# Designing a helical minibinder against a phage protein

Target, a phage protein or possibly one domain of it: MTLPENYRRVLNLIKVGADNPITGAEISLILKLEERSVQSIISSLITRYNVPIIGIRHGFNRGYFIPANKEELLGGAKAFYNQVQKEQERLSVLLNADLTSYKELLKGG

Starting minibinder, 75 residues: SFLRRRREAVREFAGLERRLRELVERGASPEEFSALLDALHAFIDANHKYMSPELRAQAGALIEAIEDAYIEAQQ

Computed backbone of the complex, before any changes:
Amino acid sequence: MTLPENYRRVLNLIKVGADNPITGAEISLILKLEERSVQSIISSLITRYNVPIIGIRHGFNRGYFIPANKEELLGGAKAFYNQVQKEQERLSVLLNADLTSYKELLKGG
Amino acid sequence: SFLRRRREAVREFAGLERRLRELVERGASPEEFSALLDALHAFIDANHKYMSPELRAQAGALIEAIEDAYIEAQQ
């Protein structure tokens, strides 16, 4: 099984090891693909092609890499799990939100 | 205008769906499916702000359908 051409080009830029992340913006610049397309391709590589890509969203090490060992894999999976939990908390706030109460926070003292 | 561009996006998307059906019917090569996949990504990049949530979901489903057709064509 081989990948579509641009999927292969994206995968080739994603290096092994947490010390070698590459951002979606960097991939976009190198391949001259829009970031939205790069994000879609990476999502497919993970979910449809089972490539173990870890994405770090924040900090100096933000970007994508393939884990070099089980420790990196488990660390990336834990970080992702924590992100999912935080997003679920945000959703709960939105589902219970009062559309006007926030305006009290904008009043001066 | 926004509404005109939204209608144009729907029209162009239907064209991409028709292209997939045509390629599948004639047993097209993996390269032809890859080119269609590239065209769909370019369409999304150009039109995303005019696409309804429903059309965006349909575009995601079409990506998956083309990916499946690509795999099938490689056998």

The site combined the target's N-terminal stretch, Met1 to Tyr7, with its loop residue Glu34 and a helical surface running from Arg36 to Tyr49. That surface offered serines and an isoleucine between the positive charges of Arg36 and Arg48, and the binder met the site with helices 2 and 3. All structures and outcomes described here were computed, and none was measured.

Each candidate was made from, and compared with, the best design so far, called the reference.

## 1. E67F

E67F came out behind in the prediction. From helix 3, the binder's Glu67 had hydrogen-bonded to the target's Tyr7 and Ser44 and formed a salt bridge with Arg48. Phenylalanine can supply neither the hydrogen bonds nor the charge, which probably explains the setback, although the candidate could not be placed reliably on the target.

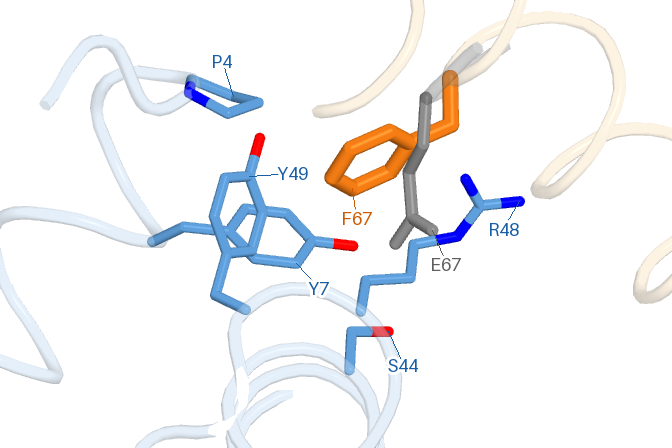
E67F near the target's Tyr7, Ser44 and Arg48, with the old side chain in gray, the new one in orange and target residues in blue. The close-ups each come from a single predicted structure, whose polar contacts are dashed; the text goes by what most predictions agree on, which may be fewer bonds.

## 2. I71E

The calculation favored I71E, which became the reference. In helix 3, Ile71 had simply rested against the target's Met1. Glutamate kept that contact while adding a salt bridge to the target's Arg48 and a hydrogen bond to Tyr49. The binder's Glu64 lost its own packing and salt bridge with Arg48, but the new polar contacts apparently outweighed that loss.

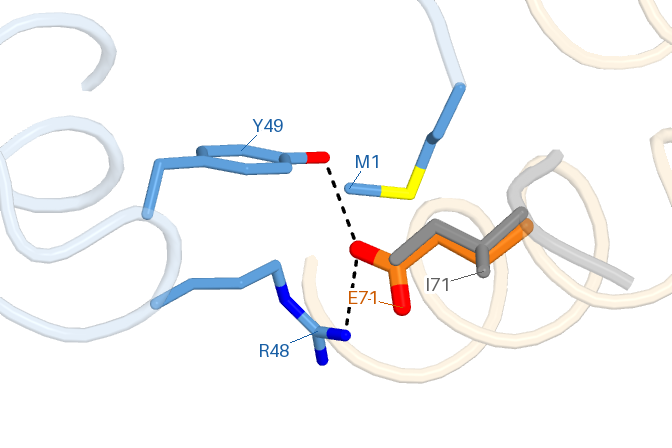
I71E beside the target's Met1, Arg48 and Tyr49.

## 3. H41F, I44R and E72A

Together, H41F, I44R and E72A were predicted to be advantageous, and all three were carried forward. In helix 2, His41 had lain against the target's Tyr7 and Ser37 and hydrogen-bonded to Ser40. Phenylalanine gave up the hydrogen bond but packed against all of these and Ile41, a natural partner for a nonpolar ring.

One turn along, Ile44 had only grazed the target's Arg36. The longer arginine lay against that residue and donated hydrogen bonds to its backbone and to the target's Ser40. Position 72 in helix 3 had no lasting contact in either form. The helix 2 changes seem the likelier source of the gain, but no substitution was isolated.

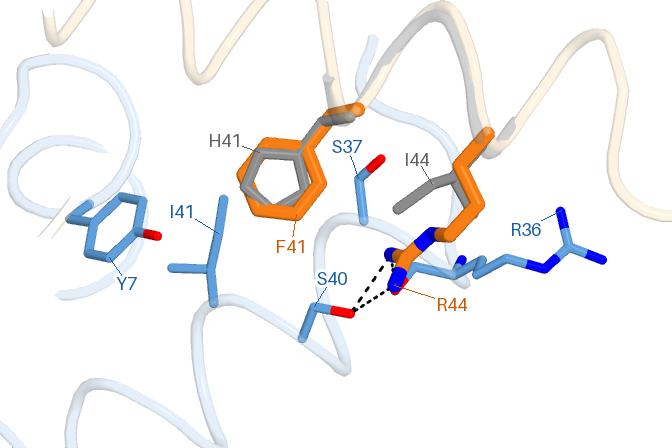
H41F and I44R with the target's Tyr7, Arg36, Ser37, Ser40 and Ile41.

## 4. D45S, E64D and E67D

The combination of D45S, E64D and E67D was computed to be highly unfavorable. Asp45 in helix 2 had formed a salt bridge with the target's Arg36 and a hydrogen bond with Ser37. In helix 3, the Glu64 backbone had bonded to the target's Arg48, while Glu67 reached Tyr7, Ser44 and Arg48. No dependable binding arrangement emerged. Removing one carboxylate and pulling two others back by a carbon may have disturbed both arginine sites at once.

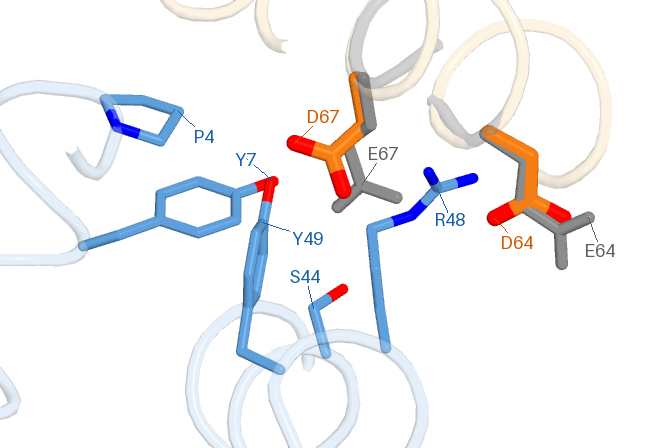
E67D and E64D, overlaid on the reference's pose, near the target's Tyr7, Ser44 and Arg48.

## 5. D68W

D68W fell far behind in the prediction. Asp68 in helix 3 had been salt-bridged to the target's Arg48, and with tryptophan there the binder's placement became uncertain. Lost charge pairing is a plausible cause, though the bulk of the indole ring could also have contributed.

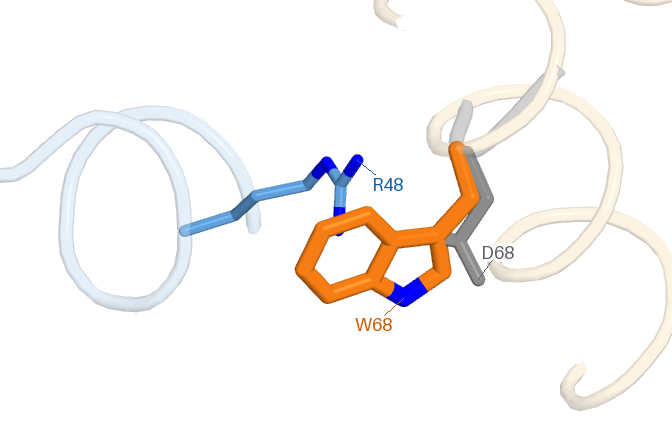
D68W next to the target's Arg48.

## 6. F41H, D45Q and Q74W

F41H, D45Q and Q74W were strongly disfavored by the calculation. The substitutions replaced the nonpolar ring beside the target's Ile41, neutralized the charge facing Arg36, and removed the helix 3 amide that had hydrogen-bonded to the target's Thr2. The modelled complex was too uncertain for new contacts to be read, so the damage could not be assigned to any one change.

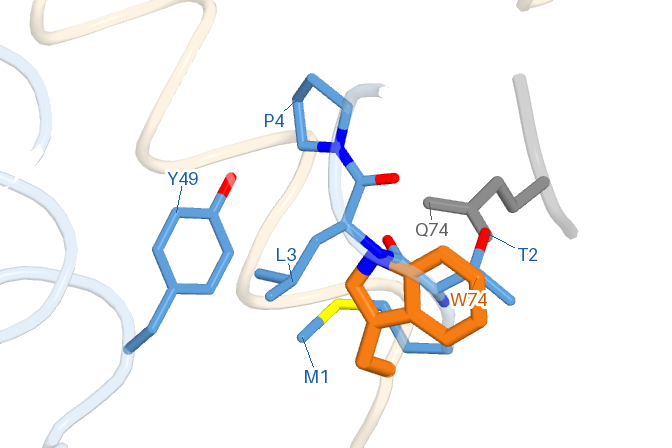
Q74W, superimposed on the reference's pose, with the target's Met1 to Pro4 and Tyr49.

## 7. R44I, H48Y and Y70F

The candidate carrying R44I, H48Y and Y70F came out behind in the prediction. Back as isoleucine, position 44 hardly reached the target's Arg36 and lost the hydrogen bonds to its backbone and to Ser40. Tyr48 in helix 2 still leaned on Arg36, without the hydrogen bond histidine had made. In helix 3, Phe70 preserved the packing against the target's Thr2, Leu3 and Pro4, but lost the bonds to Thr2 and the Leu3 backbone. Every substitution removed hydrogen bonding, and this candidate could not show which loss mattered.

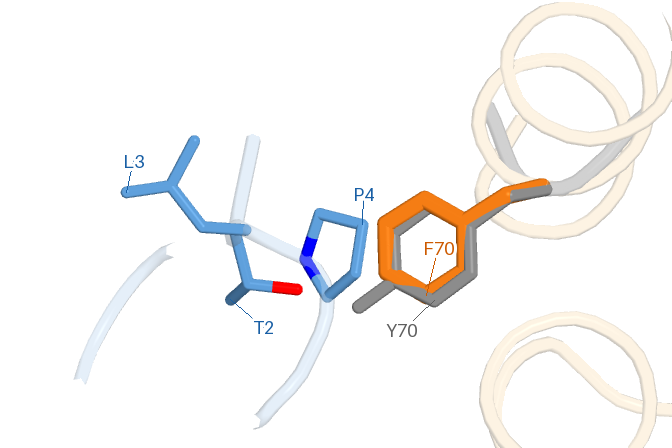
Y70F against the target's Thr2, Leu3 and Pro4.

## 8. D45Q

On its own, D45Q was predicted to be damaging. Glutamine stayed in contact with the target's Glu34 but lost aspartate's salt bridge to Arg36 and hydrogen bond to Ser37. The binder's Arg44 also stopped packing against Arg36, suggesting that the negative charge at 45 had helped the two arginines sit together.

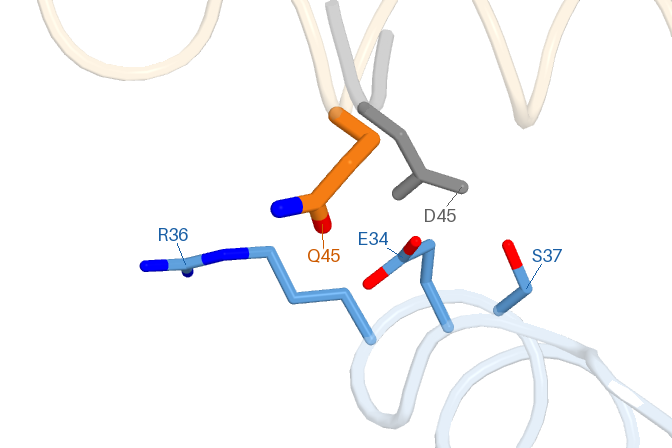
D45Q among the target's Glu34, Arg36 and Ser37.

## 9. E71W

The calculation disfavored E71W. Tryptophan lay against the target's Met1 and Tyr49, but glutamate's salt bridge to Arg48 and hydrogen bond to Tyr49 disappeared. Although the binder's Glu64 regained some packing with Arg48, added surface contact seemed a poor exchange for those polar interactions.

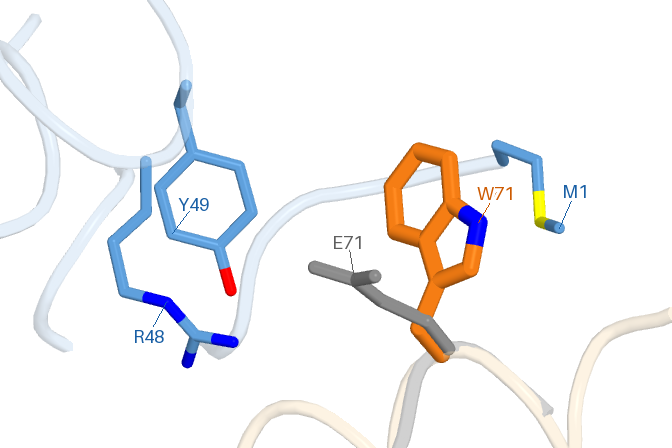
E71W with the target's Met1, Arg48 and Tyr49.

## 10. E64Q

E64Q was predicted to be tolerated, leaving the outcome about level, and was not adopted. The binder's Glu64 had hydrogen-bonded to the target's Arg48 through its backbone, whereas Gln64 only brushed that residue. The salt bridge from position 64 had already gone with I71E, which may explain why its charge was dispensable.

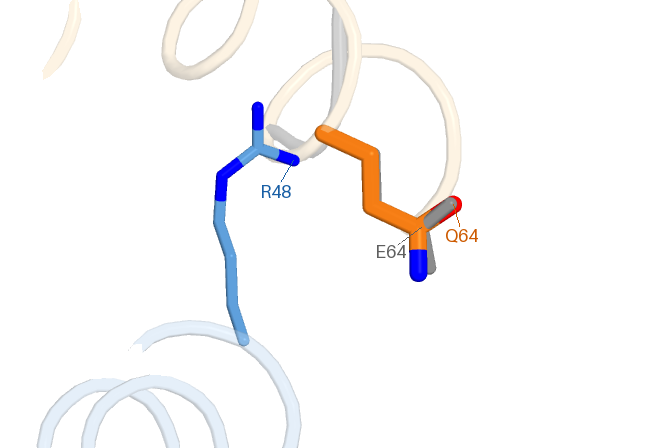
E64Q near the target's Arg48.

## 11. Y70K

Y70K was computed to be very unfavorable. The binder's Tyr70 had covered the target's Thr2, Leu3 and Pro4 while hydrogen-bonding to Thr2 and the Leu3 backbone. The lysine candidate had no trustworthy placement. A flexible, charged chain presumably could not replace a flat ring against this loop.

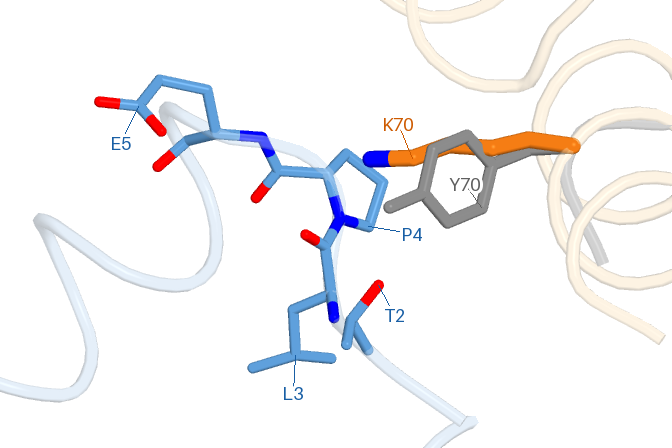
Y70K, laid over the reference's pose, beside the target's Thr2, Leu3, Pro4 and Glu5.

## 12. Q74H

The prediction put Q74H far behind the reference. Near the end of helix 3, Gln74 had hydrogen-bonded to both the backbone and side chain of the target's Thr2, while histidine merely rested against it. The binder's Tyr70 also lost its bond to Thr2, and Glu71 its contact with the target's Met1. The glutamine amide may therefore have held the target's N-terminus in place for its neighbors.

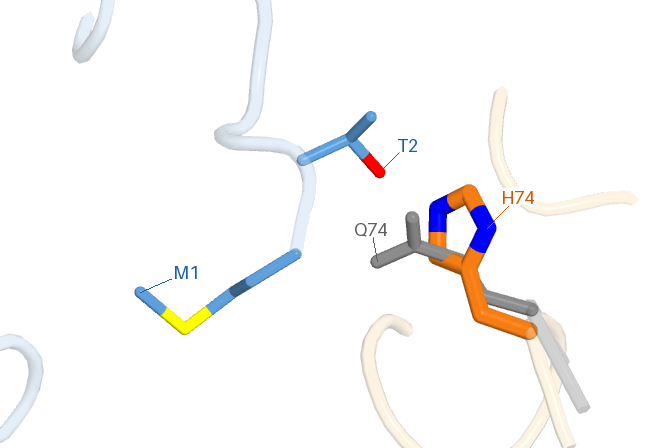
Q74H beside the target's Met1 and Thr2.

## 13. D45S

D45S alone was computed to be unfavorable. Like glutamine, serine kept the contact with the target's Glu34 but lost those with Arg36 and Ser37, and the binder's Arg44 again ceased to pack against Arg36. A longer and a shorter neutral side chain giving the same pattern pointed to aspartate's charge as the useful feature.

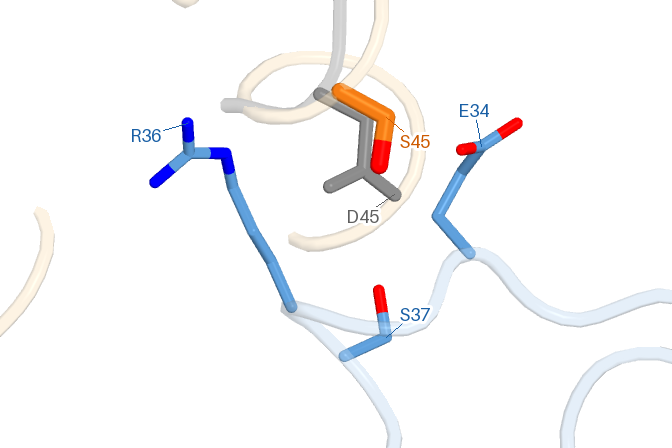
D45S with the target's Glu34, Arg36 and Ser37.

## 14. F41M, D45P and Y70F

F41M, D45P and Y70F together were predicted to be severely damaging. The binder's Met41 still touched the target's Tyr7, Ser37 and Ser40, and its backbone bonded to Ser37, but it missed Ile41. Pro45 retained only the contact with the target's Glu34, and Phe70 again packed without hydrogen bonds. The binder's Arg44 lost both its packing against Arg36 and its bond to that residue's backbone. Proline may also have strained helix 2, although the individual effects could not be separated.

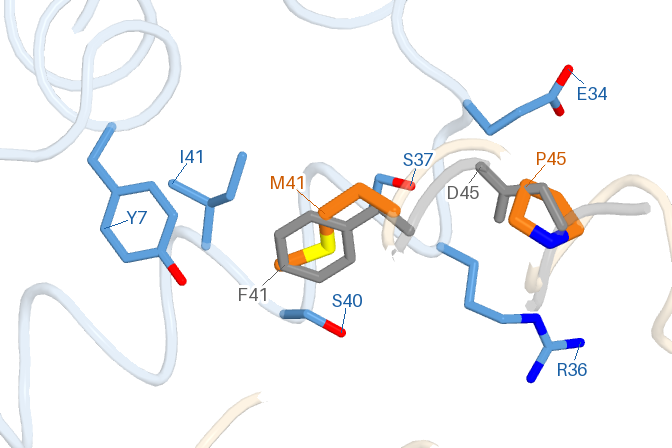
F41M and D45P facing the target's Tyr7, Glu34, Arg36, Ser37, Ser40 and Ile41.

## 15. H48Y

H48Y by itself came out ahead in the prediction and became the reference. The binder's His48 had both touched and hydrogen-bonded to the target's Arg36, and tyrosine kept only the packing. A larger aromatic face can suit arginine's positive charge, but the contacts alone did not explain the gain. The result suggested that candidate 7 had suffered from R44I, Y70F or both.

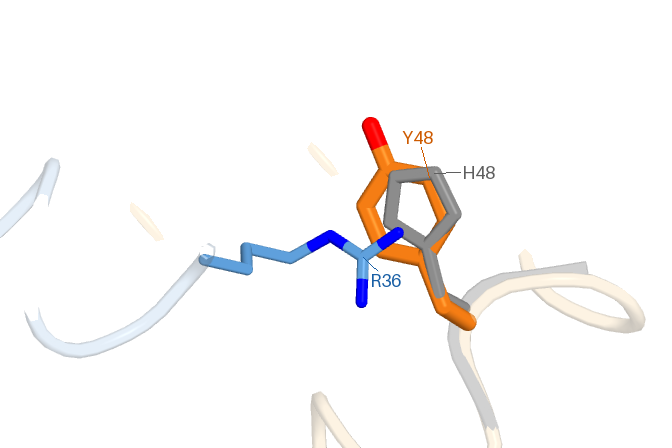
H48Y against the target's Arg36.

## 16. E12Q

E12Q was computed to be essentially neutral and was not kept. Position 12 sat in helix 1, where neither glutamate nor glutamine made persistent contact with the target, so its charge probably mattered little to the interface.

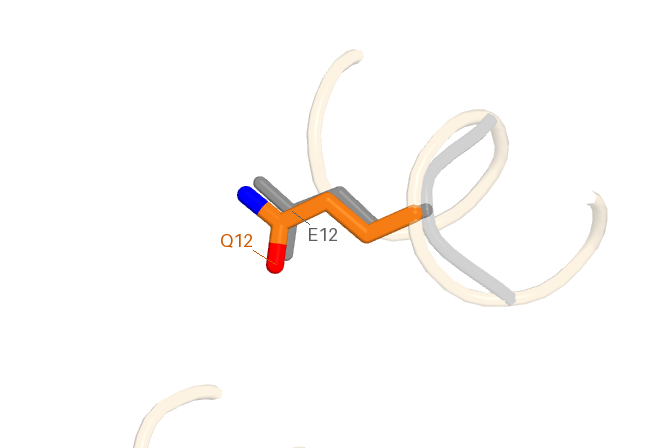
E12Q, with no target residue near enough to be drawn.

## The resulting design and what the target wants

The best design was candidate 15: SFLRRRREAVREFAGLERRLRELVERGASPEEFSALLDALFAFRDANYKYMSPELRAQAGALIEAIEDAYEAAQQ

It carried H41F, I44R, H48Y, I71E and E72A, and came out far ahead of the start in the prediction, with a confidently modelled interface.

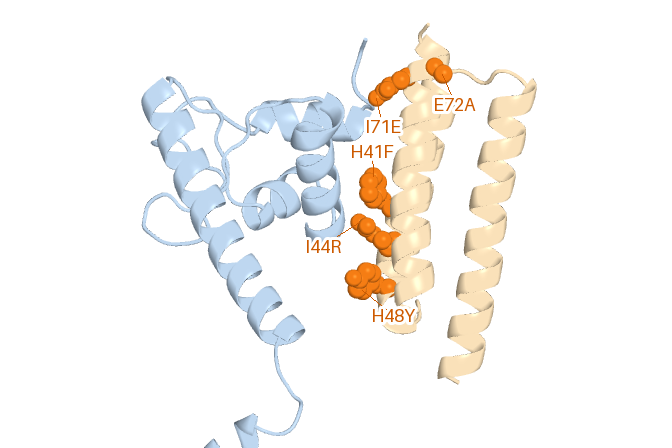
The final complex, with the target in pale blue, the binder in pale orange and side chains that differ from the start as orange spheres.

Around the target's Arg48, the predictions favored an acidic cluster on helix 3: Glu67, Asp68 and Glu71, with the glutamates also reaching nearby target hydroxyl groups. The target's N-terminal loop was best served by the binder's Tyr70 and Gln74, which combined ring packing with hydrogen bonds to exposed backbone.

On helix 2, the preferred arrangement placed nonpolar Phe41 against the target's Tyr7 and Ile41. It surrounded the target's Arg36 with a long hydrogen-bond donor at 44, a negative charge at 45 and a tyrosine ring at 48, though Phe41 and Arg44 were only ever tested alongside other changes.

The calculations argued against aromatic replacements in the acidic cluster, neutral residues at 45, lysine at 70 and histidine at 74. They were largely indifferent to losing the charge at 12 or 64, so acidic side chains appeared most valuable where they paired directly with a target arginine.